Minibinder designs against a Streptomyces DUF3224 domain-containing protein

Target sequence: MANLHLKTLKCIETEDWVGNDDPKLAVNGQNILLPSMGGGQKYAIDEYHAFDGEVTITLHEADGLPGDRSDLLGSHTLTEEGSGILNFTKDGANYQLSYTLTRS

Starting binder: QELTAYLDGNPVAFISARRQDGKTQYALRKAPDGAPFTDAQVRTFLEALRRRRDKEFDFELADGRTLRATVRPQ

Every structure and binding outcome here is a prediction from a modelled interface, not a measurement.

Design 1. The binder receives Q20L/D39Q/L46P. The starting design has no reliable placement on the target, so the old residues have no assignable contacts. Predicted affinity decreases, and the start remains the working design. The variant finds no clear placement either, and proline may disrupt binder helix 1.

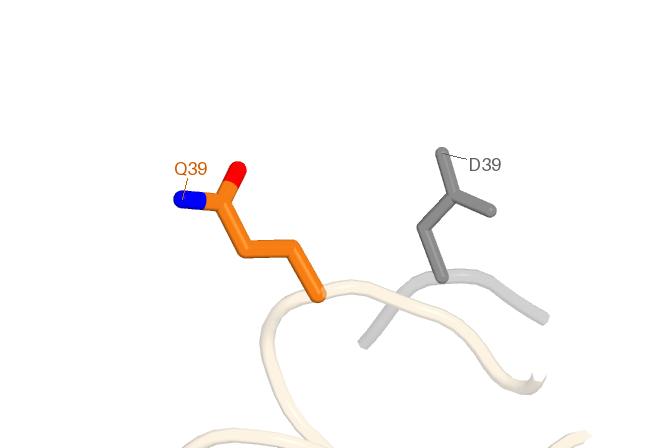
Binder replacement D39Q, with the old side chain gray and the new one orange; target residues, blue in close-ups, are too distant to appear. In every panel, a dashed line is a polar contact in that particular model; only those that persist from model to model count as bonds in the text.

Design 2. R43E/R53E reverses charges in helix 1 and a loop, again with no known prior contacts. The modelled interaction gets stronger, and both replacements are carried forward. Binder E43 rests against target N3 and hydrogen-bonds to target T102, while binder E53 makes no lasting contact. The helix contact may help, but neither replacement is tested alone.

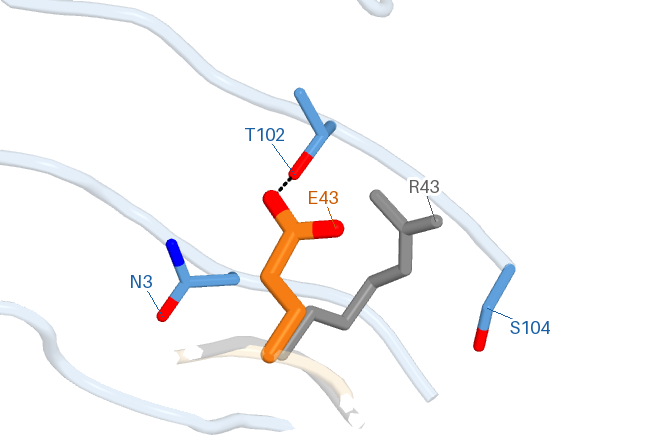
R43E with target N3, T102 and S104.

Design 3. A27N/D39E changes an alanine lying against target H49 and an aspartate that touches and hydrogen-bonds to target Y48. Predicted affinity decreases sharply. The binder loses its defined position, perhaps because a polar amide or a longer acid fits this surface poorly.

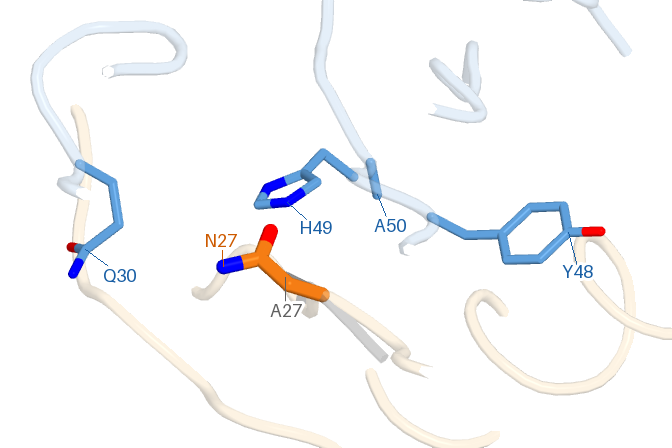
A27N with target Q30, Y48, H49 and A50.

Design 4. In Q20V/A27V/R50A, the old glutamine grazes target N28, the alanine meets target H49, and the arginine touches target M1 and forms a salt bridge with target D52. Predicted affinity increases, making this the working design. Binder V27 spans target E47 and H49, binder A50 retains only the M1 contact, and binder V20 has no steady partner. Valine favors strands and covers more surface than alanine, which may contribute.

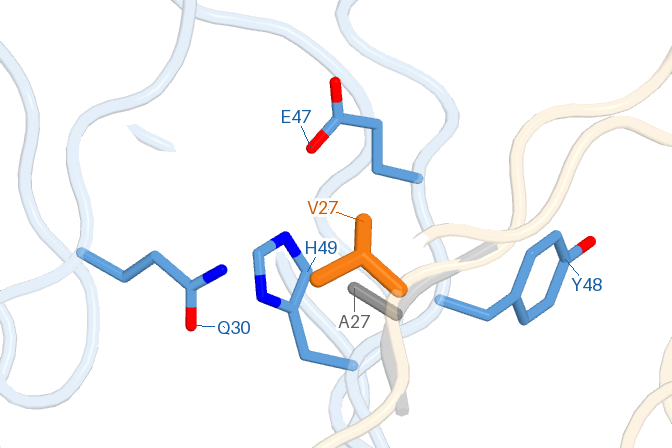
A27V with target Q30, E47, Y48 and H49.

Design 5. K23R/L28Q/L46F alters binder K23, which brushes target D52, and binder L46, which meets target A50. Binder L28 lies against target Y48, and their backbones share a hydrogen bond. The modelled interaction gets much weaker. No dependable arrangement emerges, and putting polar glutamine beside the tyrosine ring is one plausible cause.

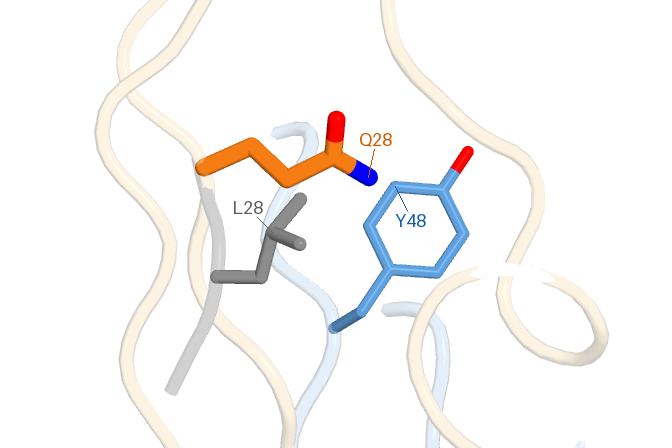
L28Q overlaid on the earlier pose, beside target Y48.

Design 6. F37L/A40E/E43R changes two residues without steady target contacts, plus the glutamate that touches target N3 and hydrogen-bonds to target T102. Predicted affinity increases greatly, and all three replacements are kept. The restored binder R43 lies against N3 and T102 without that hydrogen bond. These contacts do not explain the gain, though glutamate is evidently not required here.

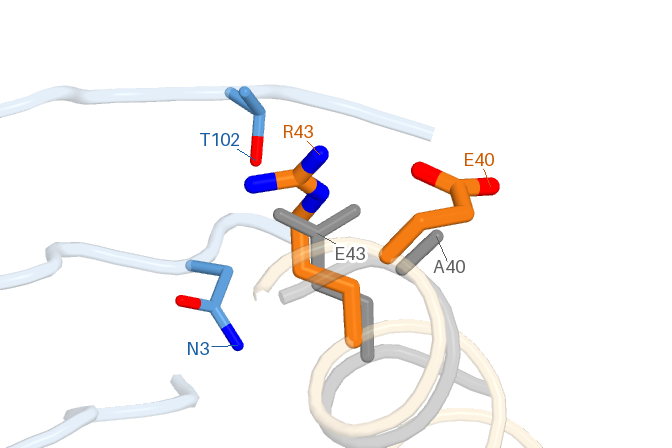
E43R and A40E with target N3 and T102.

Design 7. L28V/V42W/L46I replaces two residues resting on target Y48 and the leucine beside target A50. The result is a far weaker modelled interaction. Binder V28 keeps the backbone hydrogen bond but stops packing against Y48, which binder W42 and I46 both touch. Binder K30 gains a salt bridge to target D46, while binder V27, D39 and R43 lose contacts. The altered shapes probably disturb the fit around the tyrosine.

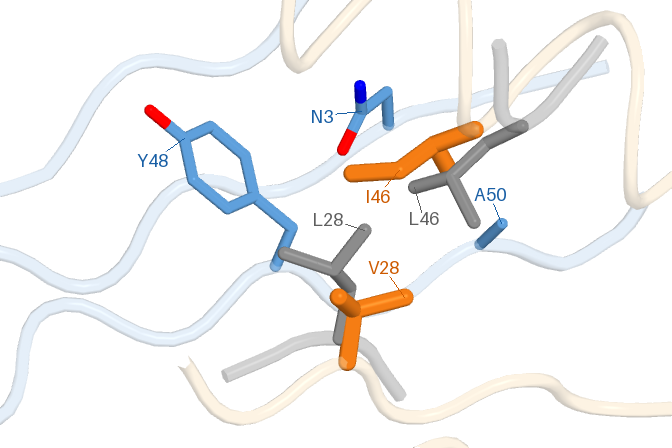
L46I and L28V with target N3, Y48 and A50.

Design 8. K23W/L28Y/R29E affects residues that respectively skim target D52, pair with target Y48 and lean on target E47. Predicted affinity decreases steeply. The binder has no settled position, possibly because its new glutamate repels E47 or its new rings crowd the interface.

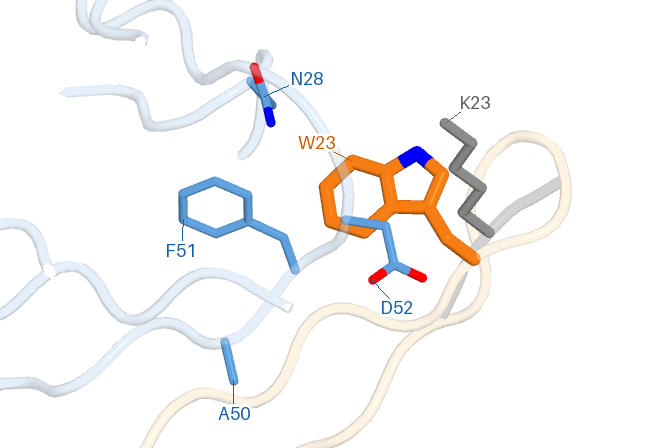
K23W overlaid on the earlier pose, with target N28, A50, F51 and D52.

Design 9. Of the residues changed by L46F/A62D/A69N, only the leucine has a steady partner, target A50. The modelled interaction gets stronger, and this becomes the working design. Binder F46 reaches target M1, N3, Y48, H49 and A50, while binder D39 trades target Y48 for hydrogen bonds to target N3 and H5. The ring probably fills space that leucine leaves open, although it does not rescue design 5 and the accompanying replacements may contribute here.

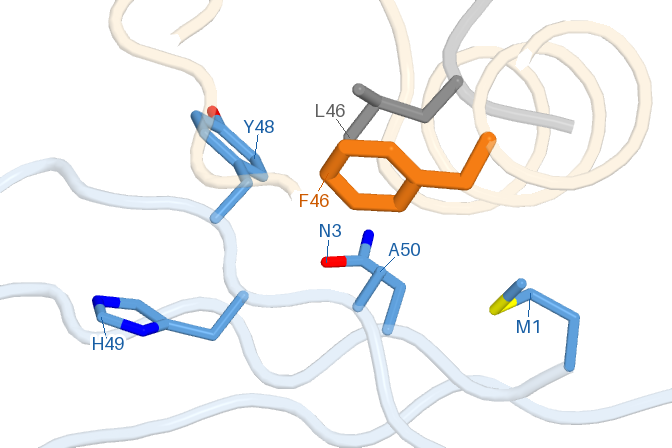
L46F with target M1, N3, Y48, H49 and A50.

Design 10. E40Q/F46Y/E47S changes that phenylalanine and two glutamates, the first grazing target T102 and the second touching target M1. There is a large decrease in predicted affinity. The complex cannot be modelled with confidence, and one possibility is that the site cannot accommodate tyrosine's hydroxyl.

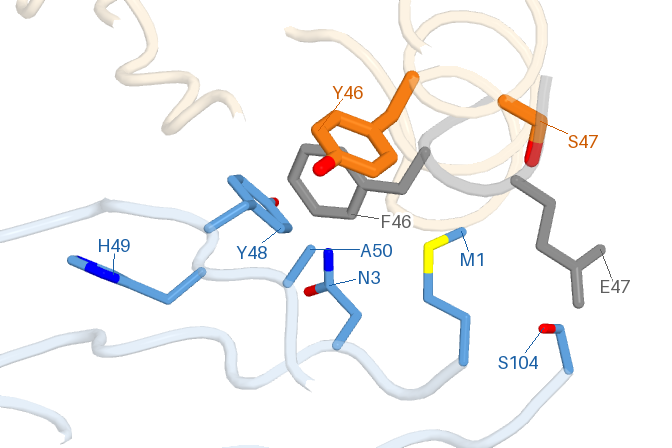
F46Y and E47S with target M1, N3, Y48, H49, A50 and S104.

Design 11. Y26G/L28W replaces the residues whose backbones pair with target A50 and Y48. The modelled interaction gets weaker. Both backbone bonds survive, and tryptophan still lies against Y48. Binder K23 and T24 gain contacts as binder V27, R29 and K30 lose some, suggesting that flexible glycine or bulky tryptophan shifts the strand.

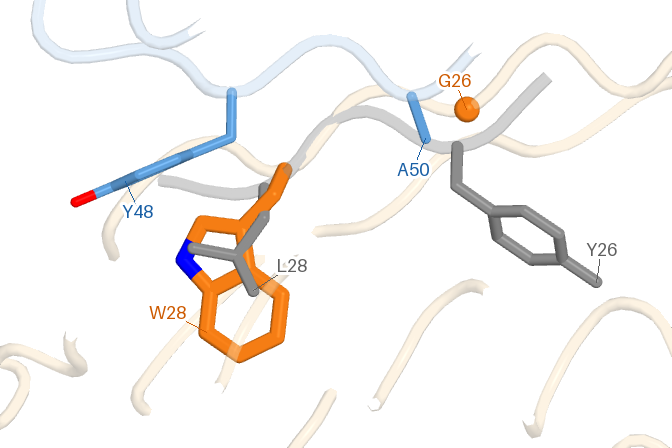
L28W and Y26G with target Y48 and A50.

Design 12. L28I/K30L/V42D changes side chains clustered on target Y48, including the lysine that hydrogen-bonds to it. Predicted affinity decreases greatly. No reliable binding position remains. Burying aspartate in place of valine is probably costly, and leucine cannot supply lysine's side-chain hydrogen bond.

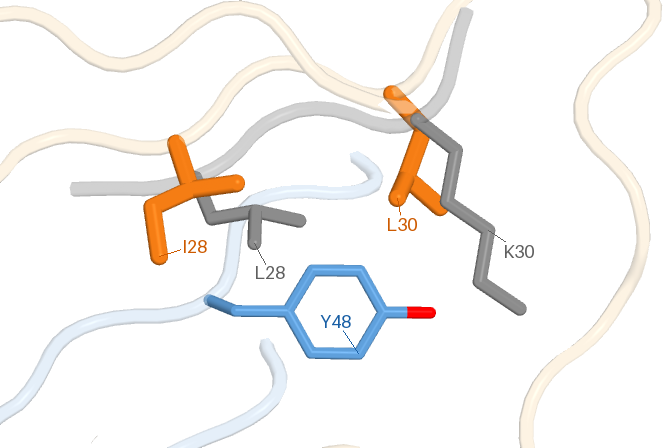
L28I and K30L overlaid on the earlier pose, beside target Y48.

Design 13. In V42L/R43E, the old valine touches target Y48. The arginine hydrogen-bonds to the backbone of target M1 and lies across target M1, A2, N3, T102, R103 and S104. The modelled interaction gets far weaker, leaving the binder's placement uncertain. Glutamate is tolerated in design 2, so its shorter reach may matter more in this setting, or leucine may crowd Y48.

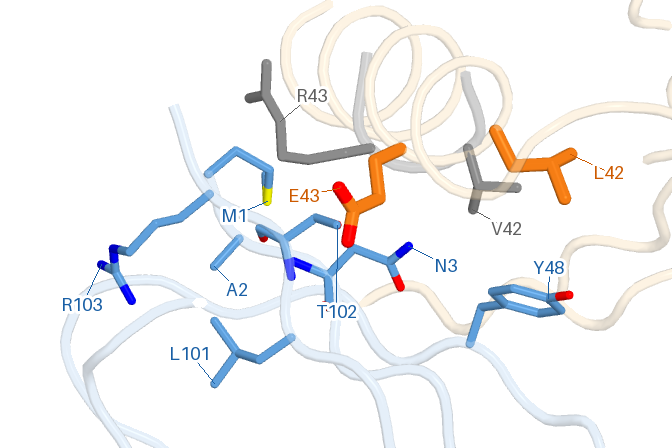
R43E and V42L overlaid on the earlier pose, with target M1, N3, Y48, T102 and neighbors.

Design 14. E2R/F46L/D62E changes two residues lacking steady partners and the ring nestled among target M1, N3, Y48, H49 and A50. Predicted affinity decreases sharply. Binder L46 reaches only A50, and hydrogen bonds from binder D39 to target N3 and binder R43 to target M1 disappear. Together with design 9, this suggests that phenylalanine helps seat the helix.

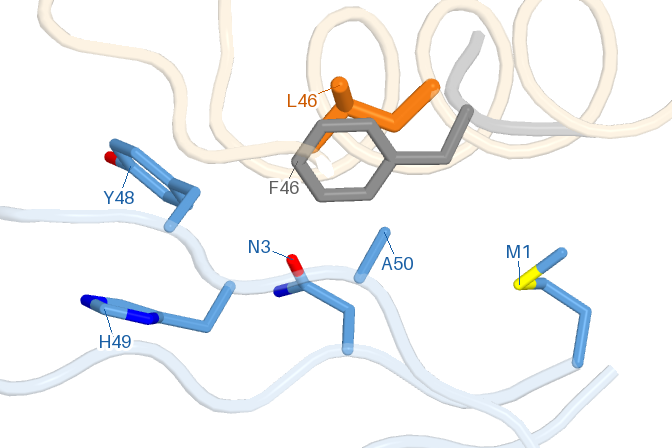
F46L with target M1, N3, Y48, H49 and A50.

Design 15. Before R29Y/K30L/R43H, binder R29 forms a salt bridge with target E47 and hydrogen-bonds to the backbone of target I45. Binder K30 bonds to target Y48, and binder R43 spans both ends of the target chain. The modelled interaction weakens. Tyrosine and leucine preserve packing but lose those polar links, while histidine hydrogen-bonds to target N3 and S104 instead of M1. Packing alone seems a poor substitute along the strand.

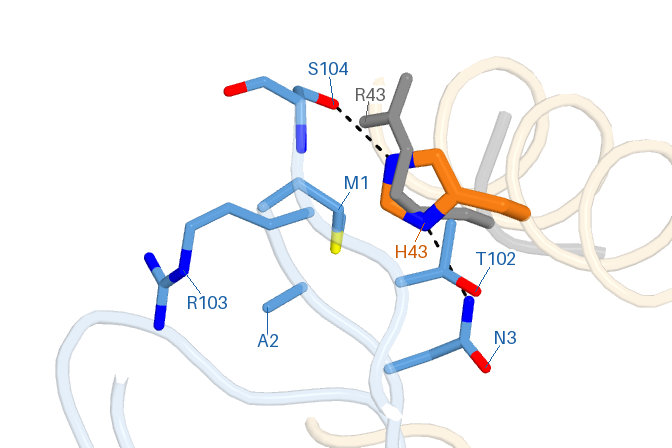
R43H with target M1, A2, N3, T102, R103 and S104.

Design 16. Q25M/L28V/K30Y replaces a glutamine in light contact with target Q30 and two neighbors of target Y48. Predicted affinity decreases by a wide margin. The model finds no convincing complex. Valine may fall short of Y48, as in design 7, and the added ring may fit poorly.

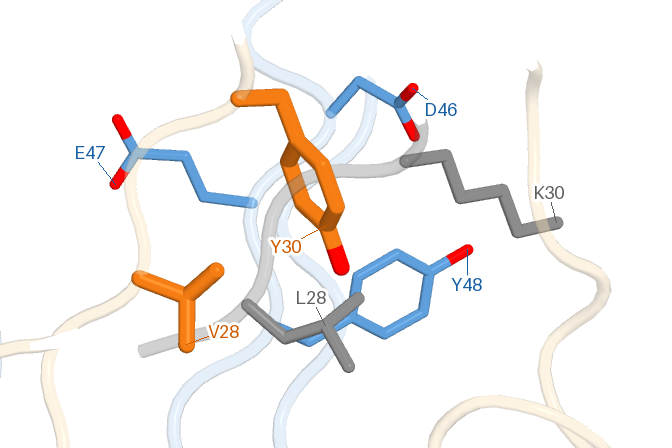
L28V and K30Y with target D46, E47 and Y48.

Design 17. D39E/E40D/R43H alters the aspartate bonded to target N3 and H5, the glutamate skimming target T102, and the arginine across the target's chain ends. The modelled interaction gets weaker. Binder E39 keeps H5 but loses N3, and binder H43 adds hydrogen bonds to target T102 and S104. Binder F46 leaves target M1 and binder R29 loses target I45, so a shifted fit may outweigh the new bonds.

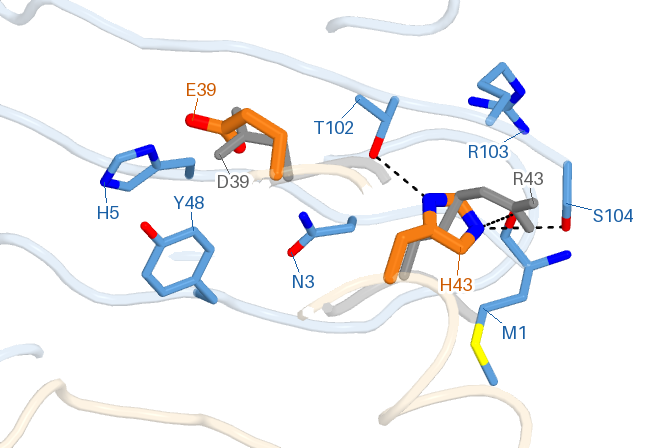
R43H and D39E with target M1, N3, H5, T102, S104 and neighbors.

Design 18. Y26F/R29H/R43F changes the tyrosine paired with target A50, the arginine linked to target I45 and E47, and the arginine bonded to target M1. A much weaker modelled interaction follows. Binder F26 adds packing against A50, but binder H29 loses the salt bridge and I45 bond, despite hydrogen-bonding to E47. Binder F43 packs without a hydrogen bond, and binder K30 leaves target Y48. The lost polar links are a likely cause.

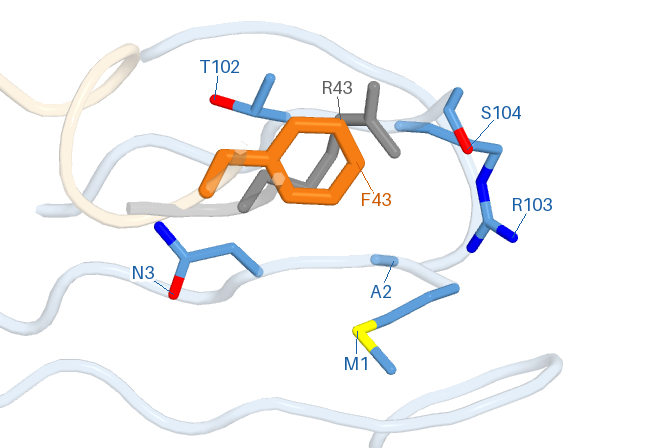
R43F with target M1, A2, N3, T102, R103 and S104.

Design 19. V27L/L28I/F46Y replaces the valine on target E47 and H49, the leucine on target Y48, and the phenylalanine between target N3 and A50. Predicted affinity decreases steeply. The binder has no trustworthy placement. Designs 10 and 12 each share a replacement and this result, suggesting tight shape requirements without isolating a cause.

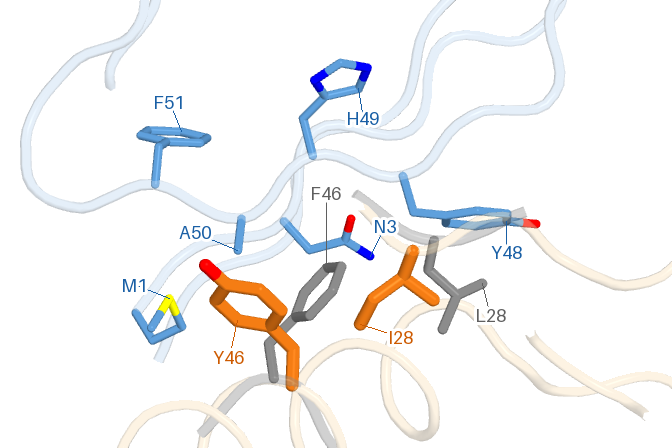
F46Y and L28I overlaid on the earlier pose, with target M1, N3, Y48, H49, A50 and F51.

Design 9 is the best overall, with far higher predicted affinity than the start and a confidently modelled interface. It carries Q20V/A27V/F37L/A40E/L46F/R50A/R53E/A62D/A69N, with position 43 back at its original arginine.

Final binder: QELTAYLDGNPVAFISARRVDGKTQYVLRKAPDGAPLTDEQVRTFFEALARREDKEFDFELDDGRTLRNTVRPQ

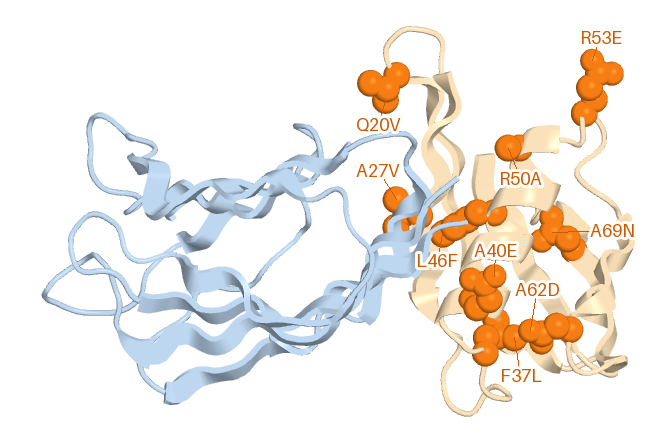
The final complex, with the target pale blue, the binder pale orange and side chains differing from the start as orange spheres.

The predictions favor a binder strand that pairs through its backbone at positions 26 and 28 with target A50 and Y48. Along it, they prefer a compact hydrophobic V27 against target E47 and H49, and a long, positive R29 reaching target E47 and the I45 backbone. Target Y48 is best surrounded by nonpolar binder L28 and V42, with a hydrogen bond from binder K30.

On the binder helix, they favor the short acid D39 at target N3 and H5, the long hydrogen-bond donor R43 across the target's chain ends, and the nonpolar ring of F46 between target N3 and A50. Binder E47 adds contact with target M1.

Because replacements always come in groups, the cautions are inferences. The predictions argue against replacing binder L28, enlarging or charging position 42, putting tyrosine or an aliphatic residue at 46, and giving up the basic side chains at 29, 30 and 43.